# A minibinder on a bacterial reverse transcriptase

Our starting design is a 64-residue minibinder that lays two helices and two strands against a bacterial RNA-directed DNA polymerase, or reverse transcriptase.

Here is the target, possibly a single domain of the enzyme: MYLNEFDWEMYRRGVKLVRYADDIVVFAKSKRAAERLLESGRKYLEGRLKLKMNAEKSKVTSIFAQKNFKFLGFCLGKNGNGIFIRAHRKSLAKAKKTLKLLTKRNRGRNVCRVMQEVKIFIRGWIGYFRVADMKRTLMSWDEWMRRRFRMYIWKQWKKPRTKVDNLKKLGIPADKAYQWGNSRLGYWRIAGSPVLKCSITNERLAAAGYFSILNYYESLHSCG

And here is the starting binder: MSKANKVMKEMKRLAEKYGEVYLLVIRIDSSKVMKKLYKFLKKEAEEIDEDNGGVVVSRIRVPQ

In silico complex, binder last:
């Protein structure tokens, strides 16, 4: 197993130093060709340079036959249209965990600041993974993140009176505003309701600073 | 475009060409030794590639 990348999510900048090293990366059509090159390299290193290679850490891996293949946070997929680059499922899961952590209800932070932190993370993460085919995943992440921000805002209103007043300001009829502002449903369920979708709209989230993940991904691929 | 993206594009291109690709990663802690090994392996790879058609050697910077 090669060293995985240091957790590049870097959710706490300055907590750990990120170290970089150069790797020699070999792609070969056959296992035999890769193993010949490895053996030649070992002989050169040991004979000419008088160093030992750790053979247990240098192994030839088949990209498609290796179960759960992951390289640099990516893998490859196949379909009827050919071969495409995917972000590995563990990379996707890690990014979702970071987004979830950044948007936890109990942070006590102004929502606009949280949106800025999410934007910073998304710009870096999408910038790294931009060659991967992940449009559908990012569309789903936008819907999920919008719901999380609705939940965050709803929680910050705290009192039923404040919730009612704000719903009315956002265009919800008074009877529905009173009903939903006094609701005892869980915050996640309320965040997905028509009342919250129609009051804290996608447009209002964008105006408040929500940075669309899909739109950014597409902007990096749209040249004309 | 980052070196990781370029390497992934190369992996994709080779997989399209050959149907299957084998990956080998070699890490050496010394930058000086790594440079010497890399130059050696690039030349060896050209000779093997002539025989087998399909060995590509690259060097990338990777977080540890």
């Amino acid at each position: 197993m090669y060293l995985n990348e240091f957790d590049w999510e870097m959710y706490r900048r300055g907590v750990k130093l990120v170290r970089y090293a150069d790797d020699i990366v070999v792609f070969a059509k056959s296992k035999r060709a890769a193993e010949r090159l490895l053996e030649s390299g070992r002989k050169y290193l040991e004979g000419r340079l008088k160093l030992k290679m750790n053979a247990e850490k240098s192994k030839v891996t088949s990209i498609f036959a290796q179960k759960n293949f992951k390289f640099l946070g990516f893998c490859l997929g196949k379909n009827g249209n050919g071969i495409f680059i995917r972000a590995h499922r563990k990379s996707l899961a890690k990014a979702k965990k970071t987004l979830k952590l950044l948007t936890k209800r109990n942070r006590g932070r102004n929502v606009c600041r949280v949106m800025q932190e999410v934007k910073i993370f998304i710009r870096g993460w999408i910038g790294y993974f931009r060659v991967a085919d992940m449009k559908r995943t990012l569309m789903s992440w936008d819907e999920w993140m919008r719901r999380r921000f609705r939940m965050y805002i709803w929680k910050q209103w705290k009192k039923p009176r404040t919730k009612v007043d704000n719903l009315k300001k956002l265009g919800i009829p008074a009877d529905k505003a009173y009903q939903w502002g006094n609701s005892r449903l869980g915050y996640w369920r309320i965040a997905g309701s028509p009342v919250l979708k129609c009051s804290i709209t996608n447009e209002r989230l964008a105006a408040a600073g929500y940075f669309s993940i899909l739109n950014y991904y597409e902007s990096l691929h749209s040249c004309g | 475009m980052s070196k990781a993206n370029k390497v992934m594009k190369e992996m994709k291109r080779l997989a399209e060409k050959y149907g299957e690709v084998y990956l080998l990663v070699i890490r050496i802690d010394s930058s000086k030794v790594m440079k010497k090994l890399y130059k050696f392996l690039k030349k060896e790879a050209e000779e093997i590639d002539e025989d087998n058609g399909g060995v590509v050697v690259s060097r990338i910077r990777v977080p540890q």

The binder's strands pair, backbone to backbone, with the target strand running from Tyr20 to Ala28. Its first helix covers a hydrophobic surface that includes the target's Phe27, Phe71 and Ile85, while its second follows the target helix bearing Leu37 and Tyr44.

Every structure and binding change here is computed, and none is confirmed by measurement. Each variant makes substitutions in the incumbent, the best binder so far, and is judged against it.

## The surface around target Phe27 and Ala28

We begin with M11F and G53E, which together appear to impair predicted binding. The binder's Phe11 meets the same hydrophobic cluster as its methionine did, including target Phe27, Phe69 and Phe71, while binder Glu53 adds a salt bridge to target Arg32. However, binder Val7 and Glu10 lose touch with target Phe27. A rigid ring may fit less easily than flexible methionine, though we cannot separate the two substitutions.

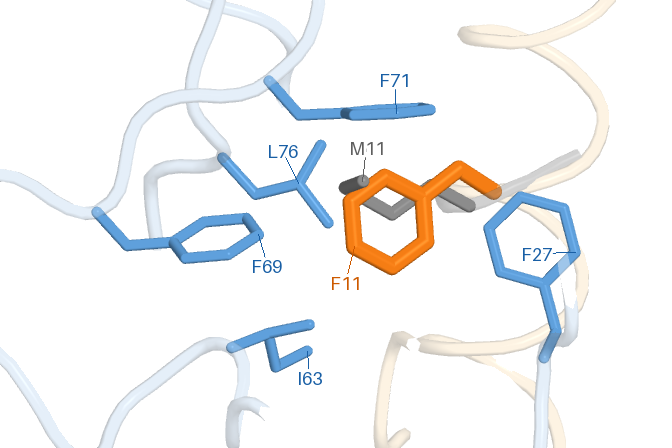
M11F is shown with the old side chain in gray, the new in orange, and target Phe27, Ile63, Phe69, Phe71 and Leu76 in blue. Throughout, dashed lines are the polar contacts of just the one model drawn; a bond that most other predictions lack is treated as absent in the text.

With L23F and E44Q, modelled binding weakens. On the first strand, binder Phe23 keeps its aromatic neighbours and also reaches target Ile63, but binder Glu20 loses its hydrogen bonds to the target backbone there. On the second helix, Gln44 gives up the glutamate's hydrogen bond to target Ser40. Either crowding or the lost polar contacts could be responsible.

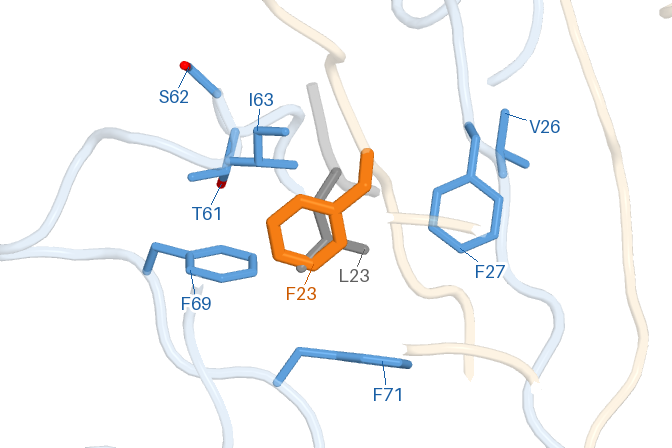
L23F sits among target Phe27, Ile63, Phe69 and Phe71.

The binder is next altered by Y22I and V55I, and its predicted grip stays about as it was. Binder Ile22 retains the backbone bond to target Ala28, trading contact with target Lys29 and Val60 for Ala28 and Ala34. On the second strand, position 55 only grazes the target either way. Binder Glu20 loses the same bonds as before, so that loss need not be costly.

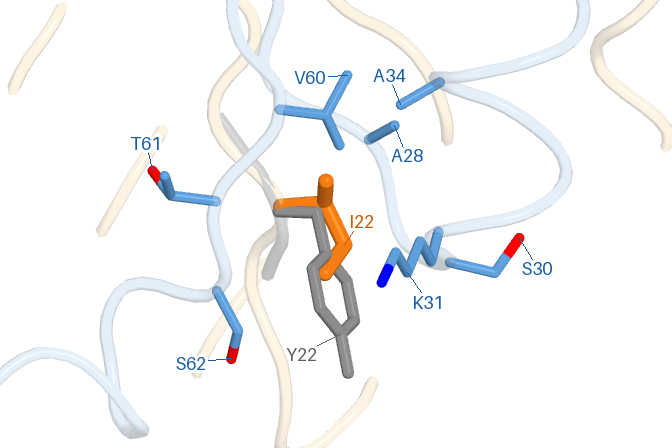
Y22I lies near target Ala28, Lys31, Ala34 and Ser62.

## Charged partners on the target

R61F appears to impair binding in the prediction. On the second strand, binder Arg61 rests against target Tyr20 and forms a salt bridge with target Asp22. Phenylalanine cannot pair with that carboxylate and finds no lasting contact of its own, which plausibly explains the setback.

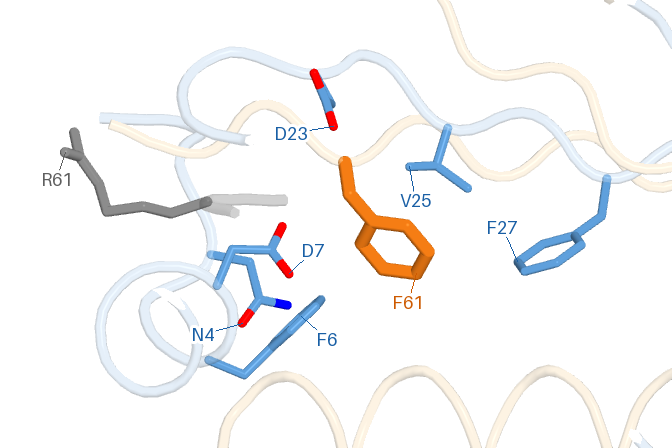
R61F is shown with the old binder overlaid on the new pose, alongside target Phe6, Asp7, Asp23 and Phe27.

With N5E and N52W, computed binding holds steady. Glu5, on the binder's first helix, stays beside target Val131 and adds a salt bridge to target Arg130. Binder Trp52 replaces a scarcely engaged loop asparagine and leans on target Arg32, Ala33 and Arg36. Perhaps these new contacts only repay the cost of displacing water from charged groups.

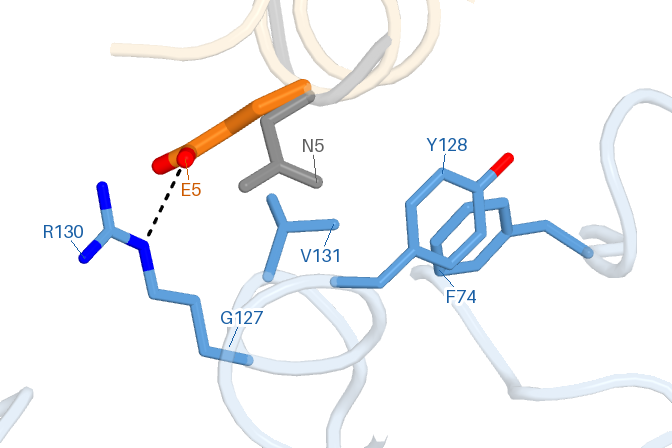
N5E is drawn with target Tyr128, Arg130 and Val131.

Altering the first strand by R27V loosens the binder's predicted grip. Its arginine lies along target Ala21 and forms a salt bridge with target Asp23. Valine offers just a backbone hydrogen bond to target Ser58. Again, the acidic stretch of the target strand seems to prefer a long, positive partner.

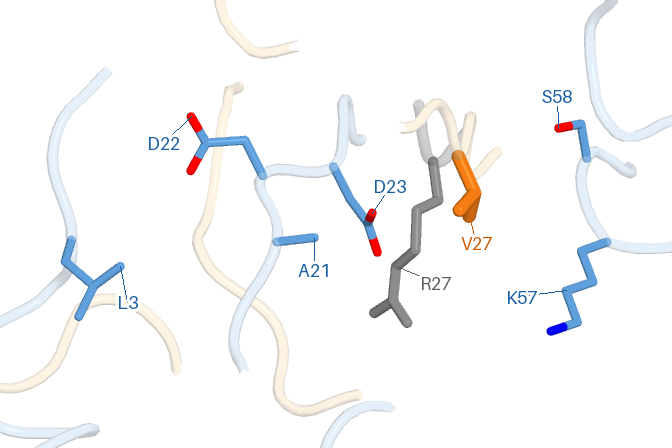
R27V appears beside target Ala21, Asp23 and Ser58.

## The pocket beside target Leu38

L24W appears to improve predicted binding. On the first strand, binder Leu24 touches target Val26, Leu38, Ser58 and Val60. Tryptophan preserves the strand pairing, lets go of Ser58 and extends to Ala34 and Leu37 on the target helix, also donating a hydrogen bond to the Ala34 backbone. The likely benefit is a fuller fit between the target's strand and helix. This variant becomes the incumbent.

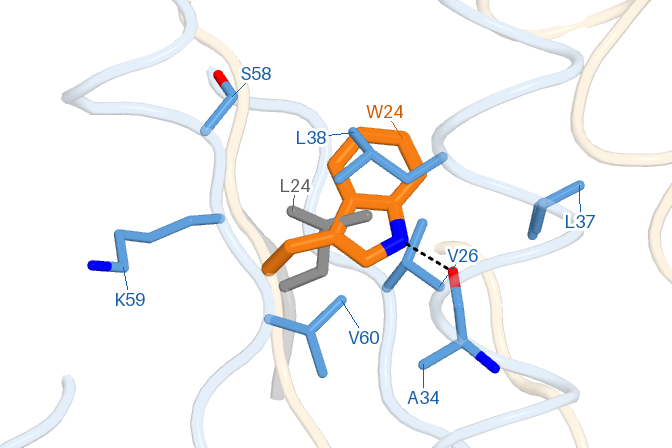
L24W is surrounded by target Val26, Ala34, Leu37, Leu38 and Val60.

## Along the binder's helices

With E10L, binding is predicted to weaken. Glutamate and leucine both touch target Phe27 from the first helix, so the greasier side chain gains no partner. Elsewhere, binder Glu20 disengages from target Phe64, and binder Leu23 from target Phe71. Those losses may matter, but the local contact does not explain the result.

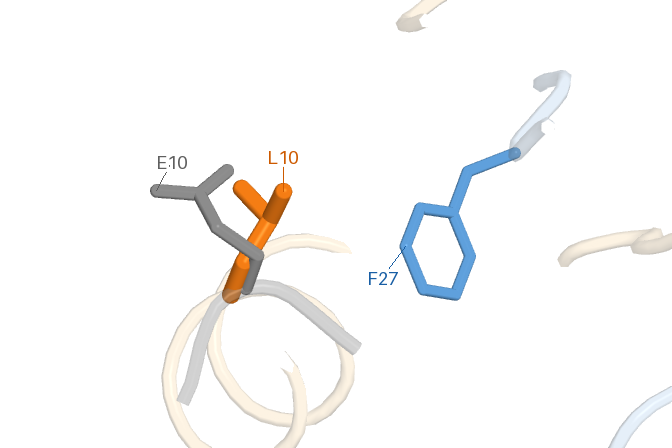
E10L is shown next to target Phe27.

Now the binder is altered by M8I and M34A, and its modelled grip tightens. On the first helix, Ile8 keeps target Phe74 and Ile85 and adds Leu76. On the second, Ala34 still touches target Asp22 but no longer reaches Asp23 or Ile24. Isoleucine may fit its hydrophobic patch better, or alanine may steady its helix; neither is tested alone. Both are carried into the new incumbent.

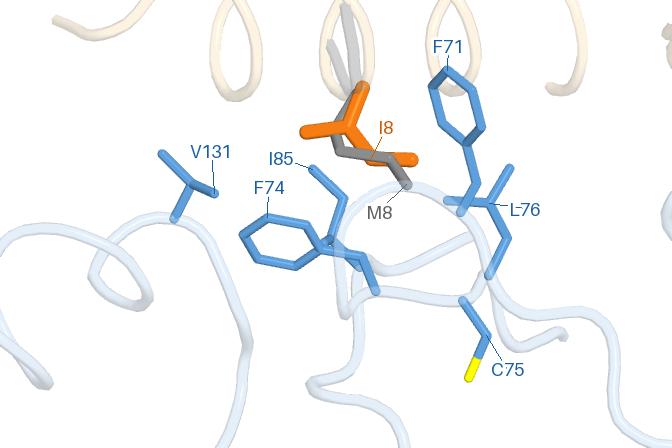
M8I faces target Phe74, Leu76 and Ile85.

K9L with V56W appears to have little effect on computed binding. Binder Leu9 meets target Val131, as the lysine did. On the second strand, Trp56 keeps the valine's backbone bond and contact with target Phe27, and its larger ring finds nothing further. We keep the incumbent.

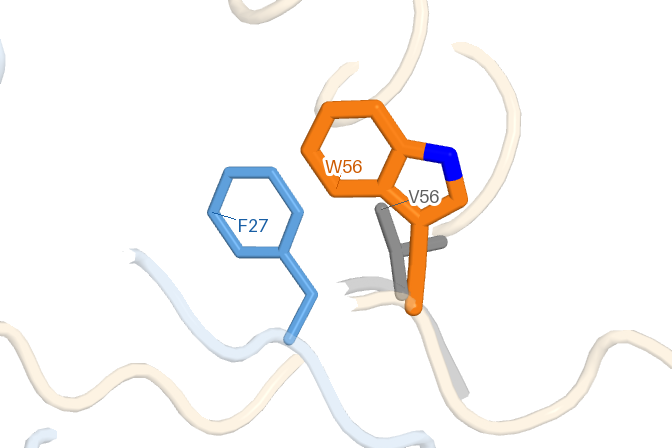
V56W is drawn beside target Phe27.

With A4I and K9L, predicted binding improves. Both first-helix positions keep their target partners: Leu72 and Tyr128 for position 4, Val131 for position 9. Nearby, binder Ile8 exchanges target Leu76 for Phe71 and Leu72. Since K9L brings no gain in the previous pairing, fuller burial by Ile4 is a tempting explanation, but no variant isolates it. The incumbent takes on both substitutions.

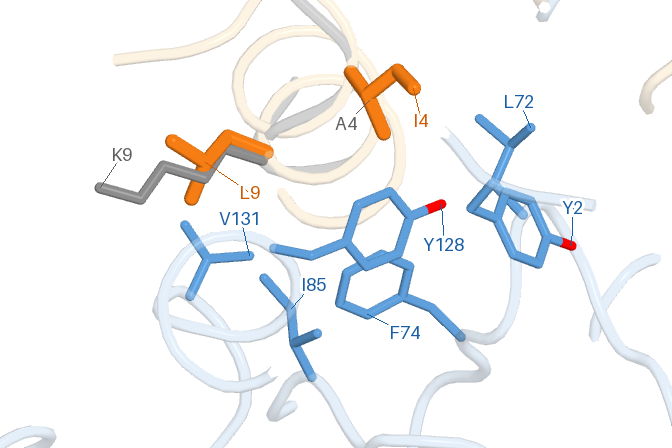
A4I and K9L are shown with target Leu72, Tyr128 and Val131.

Altering the binder by E16I and V33A leaves its expected grip much as it was. Ile16, on the first helix, touches target Ile83 just as glutamate did. On the second helix, the shorter Ala33 largely withdraws from target Leu51. These positions may be tolerant, or their effects may cancel, and neither substitution is kept.

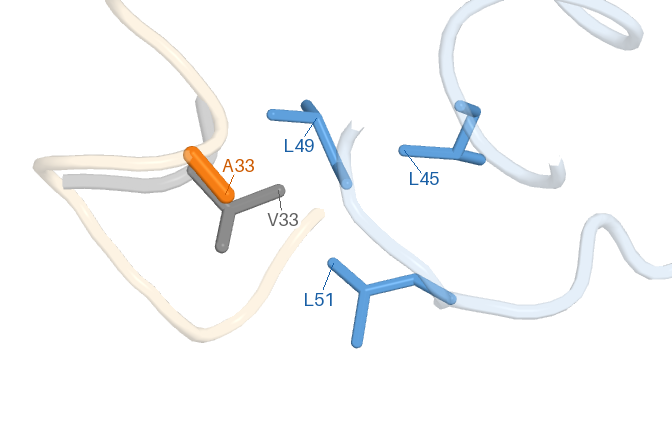
V33A lies near target Leu45, Leu49 and Leu51.

## In and around the first strand and second helix

I26V with I28V appears to make no real difference to predicted binding. The binder's valines keep the backbone bonds to target Ile24 and Asp22, and position 26 still nestles against target Ile24 and Met53. Valine, like isoleucine, is branched and suits a strand, which probably explains the tolerance.

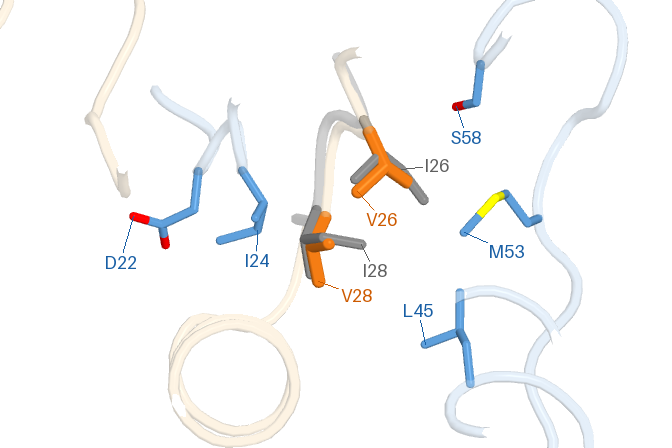
I26V and I28V are drawn with target Asp22, Ile24 and Met53.

With V21M and L41G, modelled binding weakens sharply. Met21, in the loop before the binder's first strand, swaps side-chain contact with target Ile63 for Ala28 and Lys29. Binder Gly41 loses the leucine's hold on target Leu37. The whole binder shifts, taking its Val7 and Met11 off target Phe27. Glycine removes hydrophobic bulk and tends to destabilize helices, so it is a reasonable suspect, though the methionine may contribute.

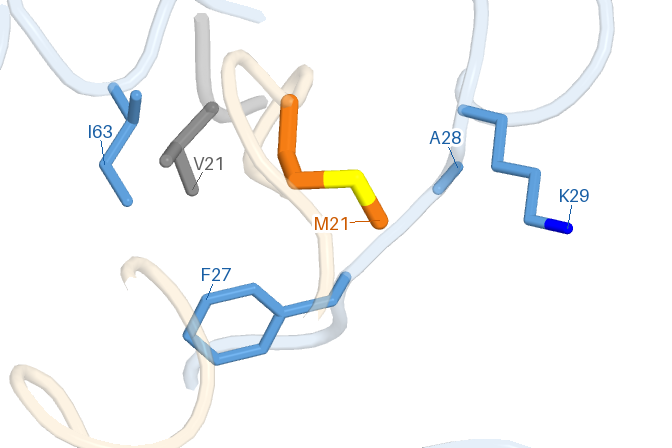
V21M sits among target Phe27, Ala28, Lys29 and Ile63.

The binder is then altered by L37E alone, and its predicted grip is greatly loosened. Its Leu37 lies over target Gly41, where the absence of a side chain lets the helices approach closely. With glutamate, the binder moves, its first helix loses contacts with target Phe27 and Phe64, and the new side chain merely brushes target Met1. A charge is probably too costly to bury in the original spot.

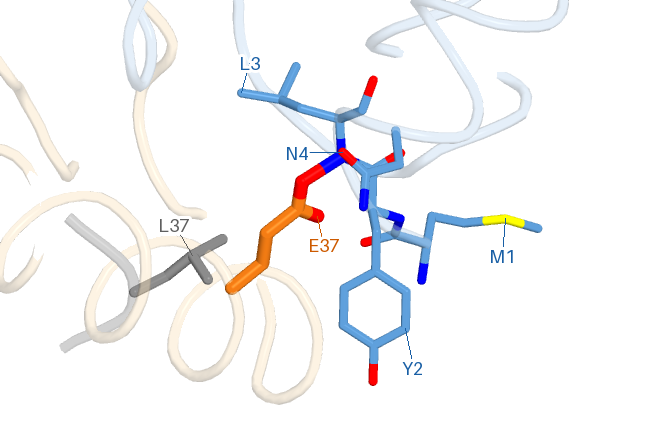
L37E is shown with the old binder overlaid on the new pose, near target Met1, Tyr2, Leu3 and Asn4.

W24M with D29M appears to leave computed binding about level. Binder Met24 loses the contact and hydrogen bond with target Ala34 but still reaches target Leu37, which the starting leucine did not. Binder Met29 settles against target Ala21, which aspartate hardly met. So reach may matter more than the hydrogen bond at position 24, or Met29 may offset a loss. The incumbent stays.

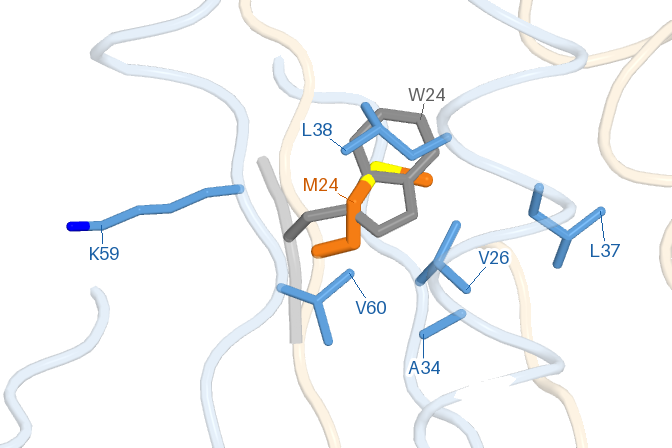
W24M is surrounded by target Val26, Ala34, Leu37, Leu38 and Val60.

With I26L, predicted binding holds steady. Binder Leu26 keeps its backbone bond to target Ile24 and its contact with target Met53, although its side chain leaves Ile24. This position seems to accept several aliphatic shapes, and the incumbent is unchanged.

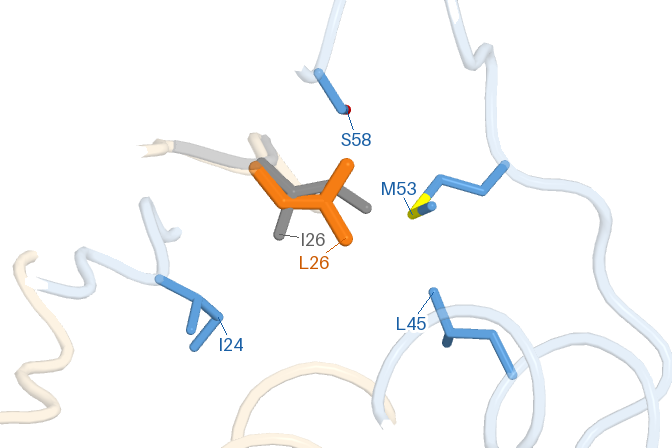
I26L appears with target Ile24, Leu45, Met53 and Ser58.

## The whole interface

The best design of the series carries A4I, M8I, K9L, L24W and M34A. It is predicted to bind far better than the start, with a confidently modelled interface.

Here is its sequence: MSKINKVILEMKRLAEKYGEVYLWVIRIDSSKVAKKLYKFLKKEAEEIDEDNGGVVVSRIRVPQ

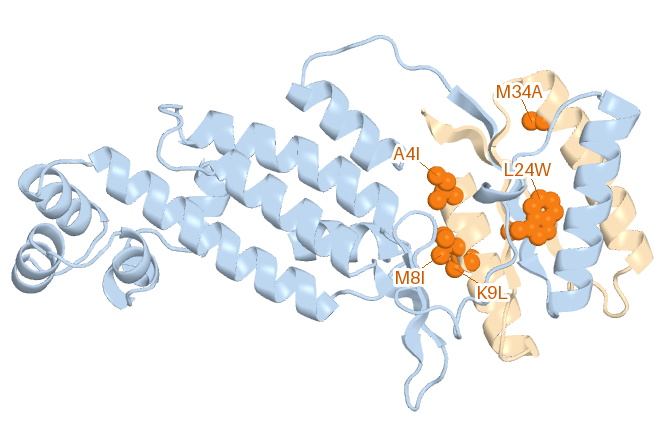
The final complex shows the target in pale blue and the binder in pale orange, with side chains that differ from the start as orange spheres.

What does this target want from a binder? The predictions favor strands that pair with its backbone, supported by well-fitted hydrophobic side chains. At binder position 24, they favor a large residue that reaches the target helix, with the clearest evidence for tryptophan. Along the first helix, they favor Ile4, Ile8 and Leu9 beside the original Met11, and on the second a small Ala34, although those substitutions are only assessed in pairs.

They also favor keeping binder Leu37 and Leu41 against the target helix, arginines at 27 and 61 by the acidic target strand, and glutamate over leucine at 10. Binder position 26 can take different aliphatic residues.

The changes to avoid most are a negative charge at binder position 37 and the combination of Met21 with Gly41, each of which displaces the modelled binder. Phenylalanine at 11 or 23 also deserves caution, since each belongs to a pair predicted to bind less well, despite the aromatic surface it faces.